Designing a minibinder against dihydrofolate reductase

The target is dihydrofolate reductase from Gammaproteobacteria.

Target sequence: MMISIIVAAAENNVIGQQGELPWHLPEDLKRFRSITMGKPIVMGRLTHESIGKALPGRRNIVISRQPGYAAAGCEVVPSPQAALDAAAGEDEVMIIGGGRIYEQMLPMTDRIYLTRVRSQPQGDAFFPALNETDWELLESEDFPAGPNRPLGFSVDTLQRSTD

Starting binder sequence: MTKEEMIKEIEELLNSDDPFYDLYAMQYGLRLKKAIEANDEEKLREILEALRADYEEFKKENQ

Predicted starting complex, target first:
Amino acid sequence: MMISIIVAAAENNVIGQQGELPWHLPEDLKRFRSITMGKPIVMGRLTHESIGKALPGRRNIVISRQPGYAAAGCEVVPSPQAALDAAAGEDEVMIIGGGRIYEQMLPMTDRIYLTRVRSQPQGDAFFPALNETDWELLESEDFPAGPNRPLGFSVDTLQRSTD
Amino acid sequence: MTKEEMIKEIEELLNSDDPFYDLYAMQYGLRLKKAIEANDEEKLREILEALRADYEEFKKENQ
Repeated sequence: MMISIIVAAAENNVIGQQGELPWHLPEDLKRFRSITMGKPIVMGRLTHESIGKALPGRRNIVISRQPGYAAAGCEVVPSPQAALDAAAGEDEVMIIGGGRIYEQMLPMTDRIYLTRVRSQPQGDAFFPALNETDWELLESEDFPAGPNRPLGFSVDTLQRSTD
Repeated sequence: MTKEEMIKEIEELLNSDDPFYDLYAMQYGLRLKKAIEANDEEKLREILEALRADYEEFKKENQ
């Protein structure tokens, strides 16, 4: 099973401010939907609560250690490993955040779909810094700022390097 | 327009169509929750105006 992170992060690694996205990028939201559709998605409780309900067309797996926590339309599991066990038999599982979940699951991640937003916003949630020797760039596409795109961004597919 | 009327319209727009919810729940879900909890009329108006614009664009793309 491929274990993948999908994330949009600013140049300063900010991914959020008080649980909100510090940008408005409809093109990135469309890409997120396209990449994740039909795949299990793994998230922390706070990310699920920020979204409000289960995302359609995907198995929603929510990590919470809170006893008796329930989320309608979701599978609730107590740990990152339990989330991977629940997704066993799938071709790819998508880790969608937030910052603590990215930190916990990065060591077990094979691939990163990284949107790099050309901005340095204030924020209180971060994507972990990547060691460049651990990750190989497979693909990159650039979306420069312009009349219909106030913020430029790139979309990179990173693969964990094998020695 | 009252705060209650704004909240109702925001919720109706966001949940009007599963593809629209899917695209924009991550953008607006928590912002709406916070604005309601803080009783923040200015923030509710900002969310409503932004959501109306996104919904109009969504409709154009799905015709």

All structures here are computed, and every verdict on binding is a prediction drawn from a modeled interface, not a measurement.

Each trial changes the reference, the best binder so far, which at first is the starting design. Does predicted binding rise after Tyr21Phe + Leu30Asn? In the binder's second helix, Tyr21 hydrogen bonds to the backbone of target Ile51 and Lys53, while Leu30 rests against target Gly19 and Ser50. No, it falls. Asn30 gains hydrogen bonds to the backbone of target Gln18 and Gly19, but Phe21 makes no lasting contact. The missing tyrosine hydroxyl is a likely cost.

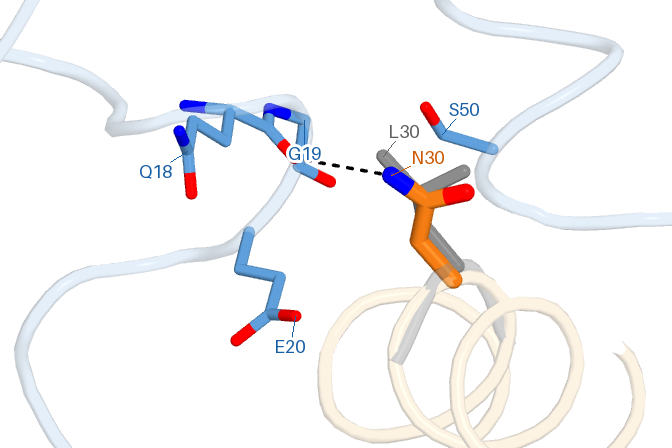
Leu30Asn near target Gln18, Gly19, Glu20 and Ser50, with the old side chain gray, the new one orange and target residues blue. These views use one predicted model apiece and draw its polar contacts as dashes; a bond that most other predictions lack is treated as absent in the text.

What is your call on Gln27Glu + Arg31Leu: keep, cut or indifferent? Binder Gln27 hydrogen bonds to the backbone of target Trp23 and touches His24, and binder Arg31 lies against target Glu20. Cut; predicted binding worsens sharply. Glu27 bonds to target His24 but loses Trp23, perhaps because a carboxylate cannot donate a hydrogen bond as an amide can. Leu31 still touches target Glu20, without a complementary charge.

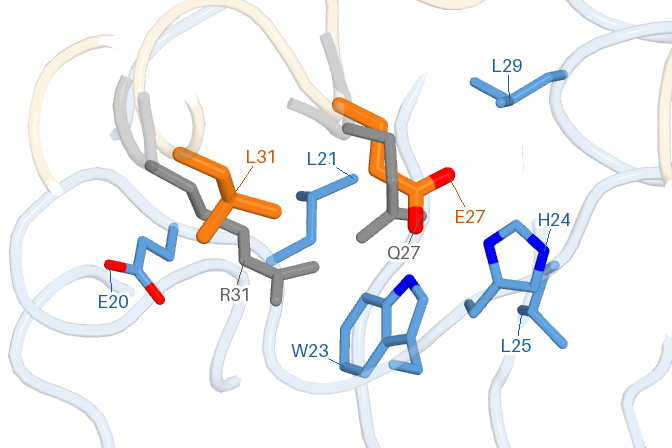
Gln27Glu + Arg31Leu near target Glu20, Trp23, His24 and Leu29.

Does Pro19Glu + Leu30Asn make the modeled association less stable? Binder Pro19 has no lasting target contact, and Leu30 sits by target Gly19 and Ser50. No, it becomes more stable, and this design becomes the reference. Glu19 reaches target Arg33, plausibly a good match of charges, and Asn30 bonds to the backbone of target Gly19. Since Leu30Asn appears in both a loss and a gain, Tyr21Phe looks more suspect for the first result.

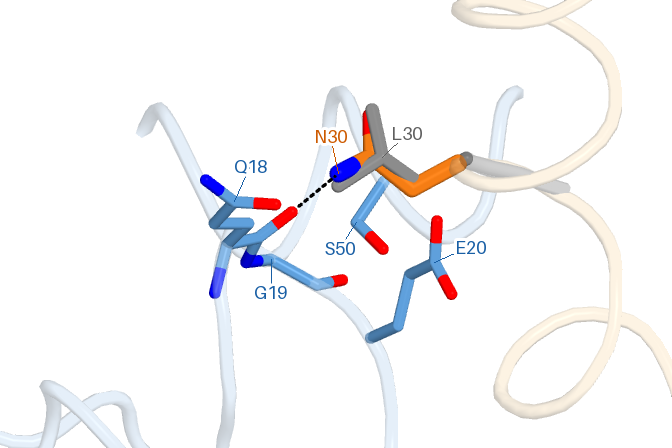
Leu30Asn beside target Gln18, Gly19, Glu20 and Ser50.

Does computed binding rise after Tyr28Leu + Lys33Arg? Binder Tyr28 only grazes target His24, as binder Lys33 does target Glu49. No, it falls steeply. Arg33 of the binder bonds to the backbone of target Glu49, and Leu28 just brushes target Glu20. However, binder Tyr24, Ala25 and Asp54 lose their packing against target Leu29, Ile51 and His24, respectively. A small shift of the helix may outweigh the new bond.

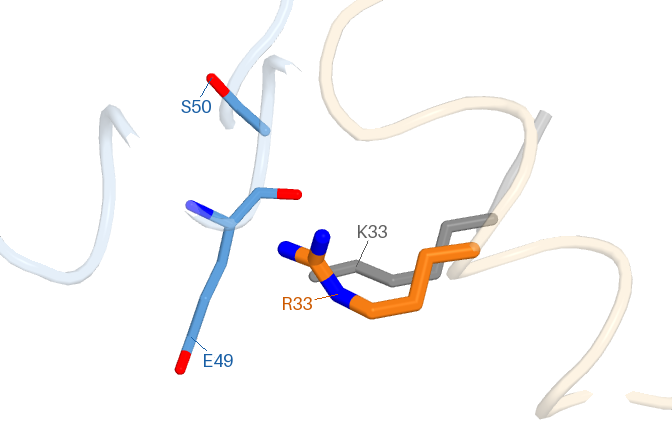
Lys33Arg beside target Glu49 and Ser50.

Would you keep or cut Gly29Thr + Arg31Lys, or does it not matter? Binder Gly29 scarcely reaches target Ser50, and Arg31 leans on target Glu20. Keep; predicted binding improves, giving a new reference. Thr29 nestles against target Ser50 and Ile51 and bonds to the Ile51 backbone, apparently filling space that glycine leaves empty. Lys31 forms a salt bridge with target Glu20. Either change, or both, could account for the gain.

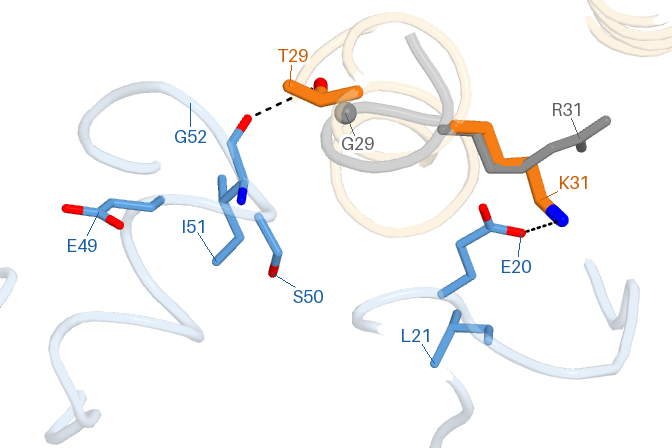
Gly29Thr + Arg31Lys near target Glu20, Ser50 and Ile51.

Is the predicted complex less stable with Glu19Arg + Asp54Glu? Binder Glu19 touches target Arg33, while Asp54, in the binder's third helix, lies against target His24 and hydrogen bonds to it. Yes, much less stable. Arg19 still meets target Arg33, now pairing like charges. Glu54 keeps the hydrogen bond but loses the packing, so both repulsion and a poorer fit may contribute.

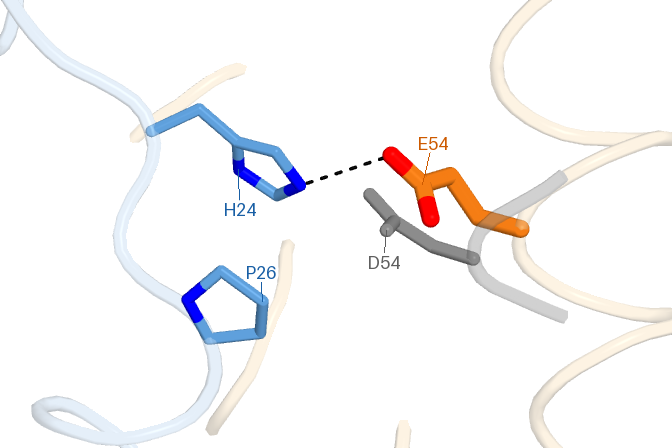
Asp54Glu near target His24 and Pro26.

Will predicted binding rise with Tyr21Lys + Met26Lys? Binder Tyr21 bonds to the backbone of target Ile51 and lies along Lys53, and binder Met26 sits against target Phe32 and Ile51. No, it drops greatly. The variant cannot be placed on the target with confidence, so its contacts are unknown. One charge facing a hydrophobic patch and another beside target Lys53 would plausibly both be costly.

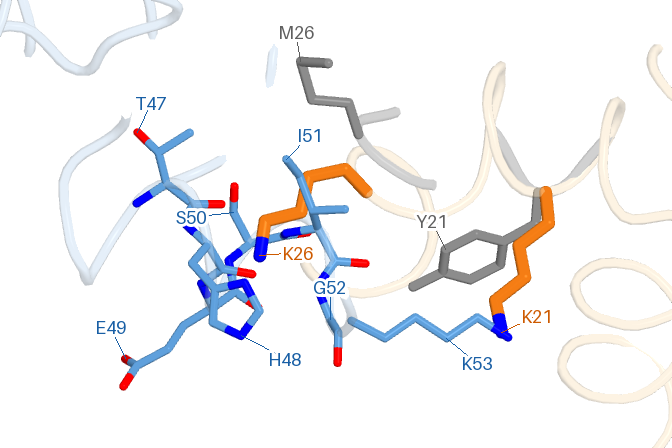
Tyr21Lys + Met26Lys laid onto the reference's pose, near target Ser50, Ile51, Gly52 and Lys53.

How would you call Leu23Phe + Gln27Phe: keep, cut or indifferent? Binder Leu23 lies against target Lys30 and Arg33, and Gln27 holds the backbone of target Trp23. Cut; modeled binding is far worse. Phe23 keeps the same neighbors, and Phe27 contacts target Trp23 and His24 without the hydrogen bond. Binder Tyr24 also loses target Leu29, suggesting that the added bulk disturbs the fit.

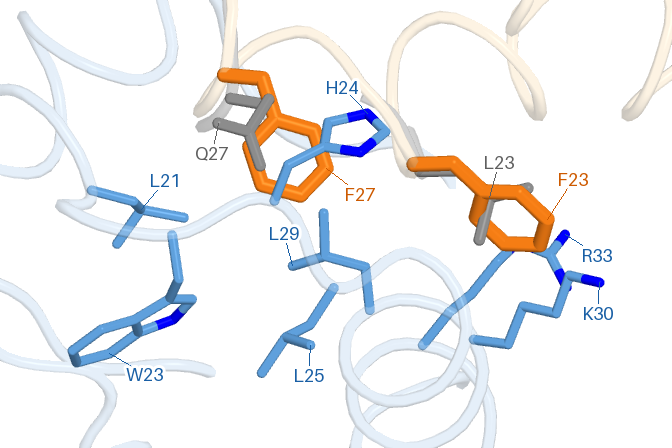
Leu23Phe + Gln27Phe near target Trp23, His24, Lys30 and Arg33.

Does Leu23Tyr + Glu61Gln destabilize the modeled association? Binder Leu23 touches target Lys30 and Arg33, and Glu61, in the third helix, forms a salt bridge with that same lysine. Yes, severely. Tyr23 adds contact with target Leu29, but neutral Gln61 no longer holds the target, and binder Met26 loses target Phe32. The broken ion pair and the larger ring are both possible causes.

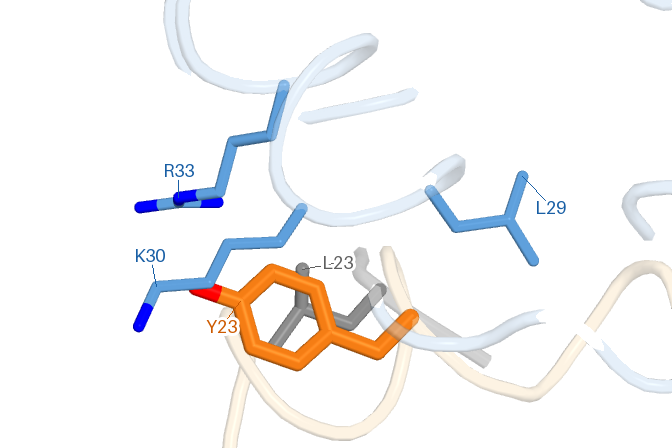
Leu23Tyr beside target Leu29, Lys30 and Arg33.

Does predicted binding go up after Leu23Val + Asp54Thr? Binder Leu23 spans target Lys30 and Arg33, while Asp54 bonds to target His24. No, it goes far down. Val23 contacts target Pro26, Leu29 and Lys30 but not Arg33, and Thr54 has no persistent partner. With both a smaller residue and larger ones faring badly, leucine may be the best fit at binder position 23, though each was tested alongside another change.

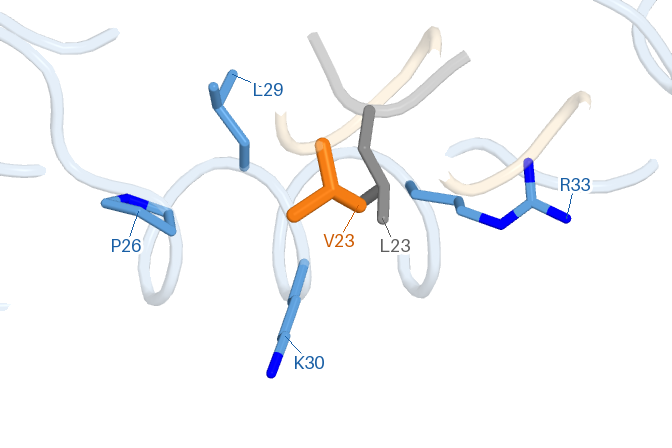
Leu23Val among target Pro26, Leu29, Lys30 and Arg33.

Is Asp18Glu + Asn30Met one to keep, to cut or to shrug at? Binder Asp18 only skims target Pro56, and Asn30 touches target Gly19 and Ser50, bonding to the Gly19 backbone. Keep; computed binding improves, and both changes enter the reference. Glu18 settles against target Pro56, while Met30 gives up that hydrogen bond but covers target Gly19, Glu20 and Ser50. The longer reach of these side chains probably helps, although their shares cannot be separated.

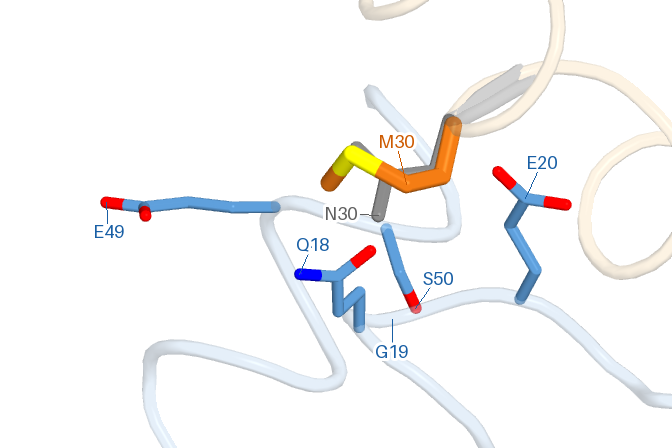
Asn30Met near target Gly19, Glu20 and Ser50.

Does Glu18Gln + Gln27Lys loosen the predicted association? Binder Glu18 rests on target Pro56, and Gln27 engages target Trp23 and His24. Yes, it becomes less stable. The binder's new Gln18 still touches target Pro56, and Lys27 still touches target His24, but the bond to the Trp23 backbone is gone. That loss is a likely cause, though removing the charge at binder position 18 could also matter.

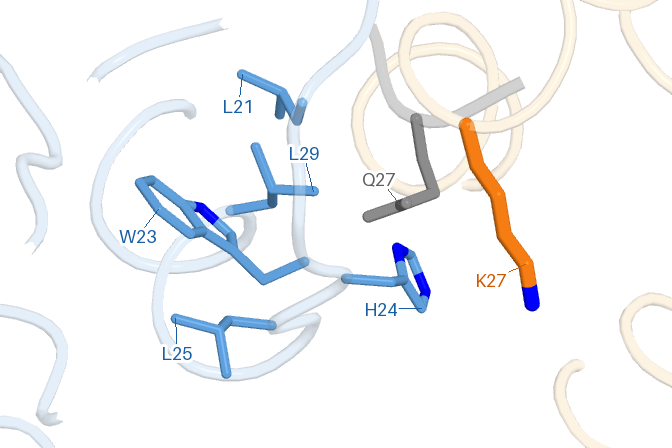
Gln27Lys near target Trp23, His24 and Leu29.

Does modeled binding rise after Gln27Pro + Thr29Phe? Binder Gln27 and Thr29 hydrogen bond to the backbone of target Trp23 and Ile51, respectively. No, it falls a long way. Pro27 touches target Leu29, and Phe29 touches target Ile51 and Gly52, but neither hydrogen bond survives. Proline also tends to distort the middle of a helix, which may deepen the loss.

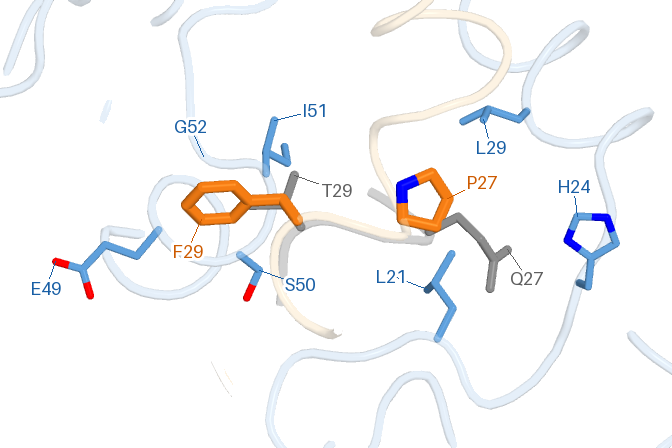
Gln27Pro + Thr29Phe near target His24, Leu29, Ile51 and Gly52.

What is your verdict on Met26Phe + Asp54Thr: keep, cut or indifferent? Binder Met26 fits against target Phe32 and Ile51, and Asp54 holds target His24. Cut; predicted binding is much worse. Phe26 extends its contacts to target Leu21 and Leu29, but Thr54 again loses hold of the target. Because Asp54Thr appears in both this loss and an earlier one, the ring itself may not be at fault.

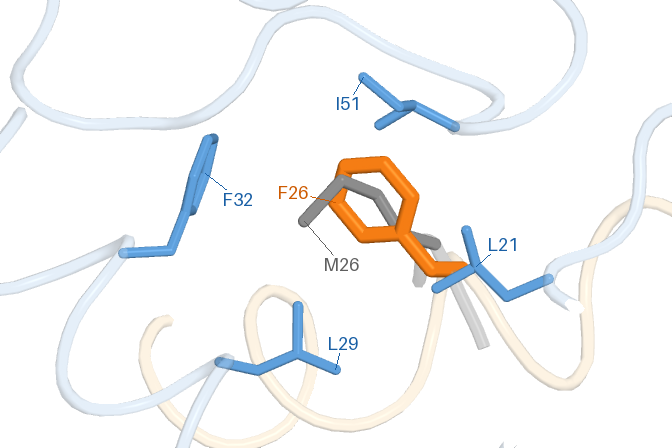
Met26Phe among target Leu21, Leu29, Phe32 and Ile51.

Is the computed association less stable after Lys34Val + Asp54Val? Binder Lys34 hydrogen bonds to target Gln18 and forms a salt bridge with Glu20, while binder Asp54 pairs with target His24. Yes, far less stable. Neither valine stays in contact with the target. Short and nonpolar, valine seems unable to replace either polar anchor.

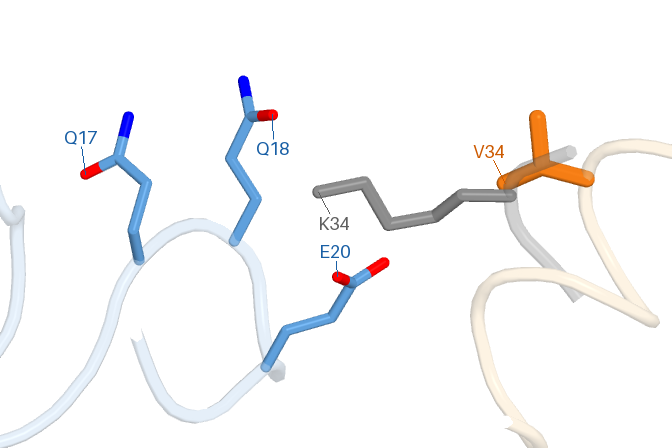
Lys34Val near target Gln17, Gln18 and Glu20.

Does predicted binding rise after Asp22Ile + Tyr24Ile? Binder Asp22 forms salt bridges with target Arg33 and Arg58, and binder Tyr24 lies against target Pro26 and Leu29. No, it falls heavily. Ile22 touches target Arg33, Met37 and Pro56 but cannot balance the arginines' charge, and Ile24 hardly reaches target Leu29. Lost ion pairs and lost ring contacts probably both count.

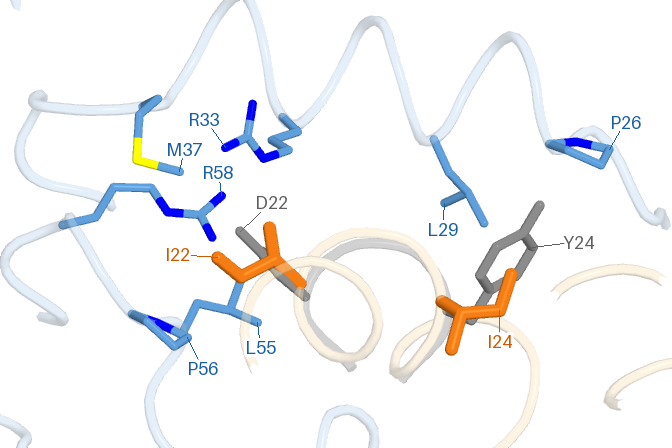
Asp22Ile + Tyr24Ile near target Pro26, Leu29, Arg33, Pro56 and Arg58.

The best design overall is the reference from the Asp18Glu + Asn30Met trial. Relative to the start it carries Asp18Glu + Pro19Glu + Gly29Thr + Leu30Met + Arg31Lys. Its predicted binding is far better, and its interface is modeled with confidence.

Final binder sequence: MTKEEMIKEIEELLNSDEEFYDLYAMQYTMKLKKAIEANDEEKLREILEALRADYEEFKKENQ

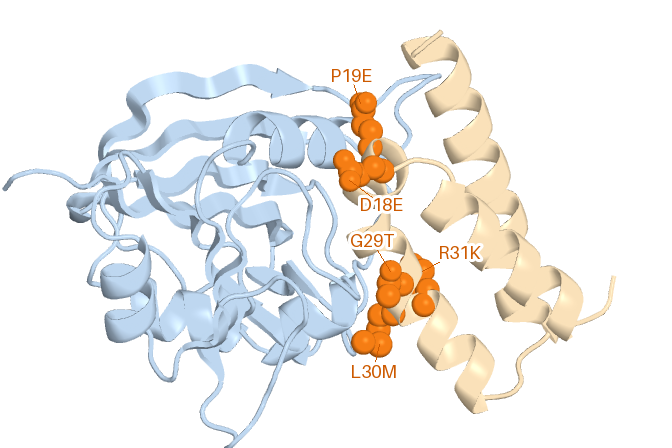
The whole final complex, with the target pale blue, the binder pale orange and side chains that differ from the start shown as orange spheres.

Since changes always come in pairs, what this target wants is inferred from patterns. The predictions favor a binder whose second helix carries most of the interface and matches the target's charges. Binder Glu19 and Asp22 face target Arg33, with Asp22 also reaching Arg58, and binder Lys31 and Lys34 answer target Glu20. From the third helix, Glu61 pairs with target Lys30, and Asp54 suits target His24.

The predictions also favor side chains that hydrogen bond to the target's backbone: binder Tyr21 and Thr29 to Ile51, and binder Gln27 to Trp23. Around these, they favor a close nonpolar fit, with binder Met26 at target Phe32 and Ile51, binder Tyr24 at target Pro26 and Leu29, and leucine at binder position 23. The longer Glu18 and Met30 of the binder appear useful at the edges.

The predictions argue against replacing binder Gln27 or Asp54, since every variant that does so loses ground. They also discourage putting positive charge by the target's arginines or its hydrophobic patch, and trading a hydrogen bond or salt bridge at these anchors for hydrophobic contact alone.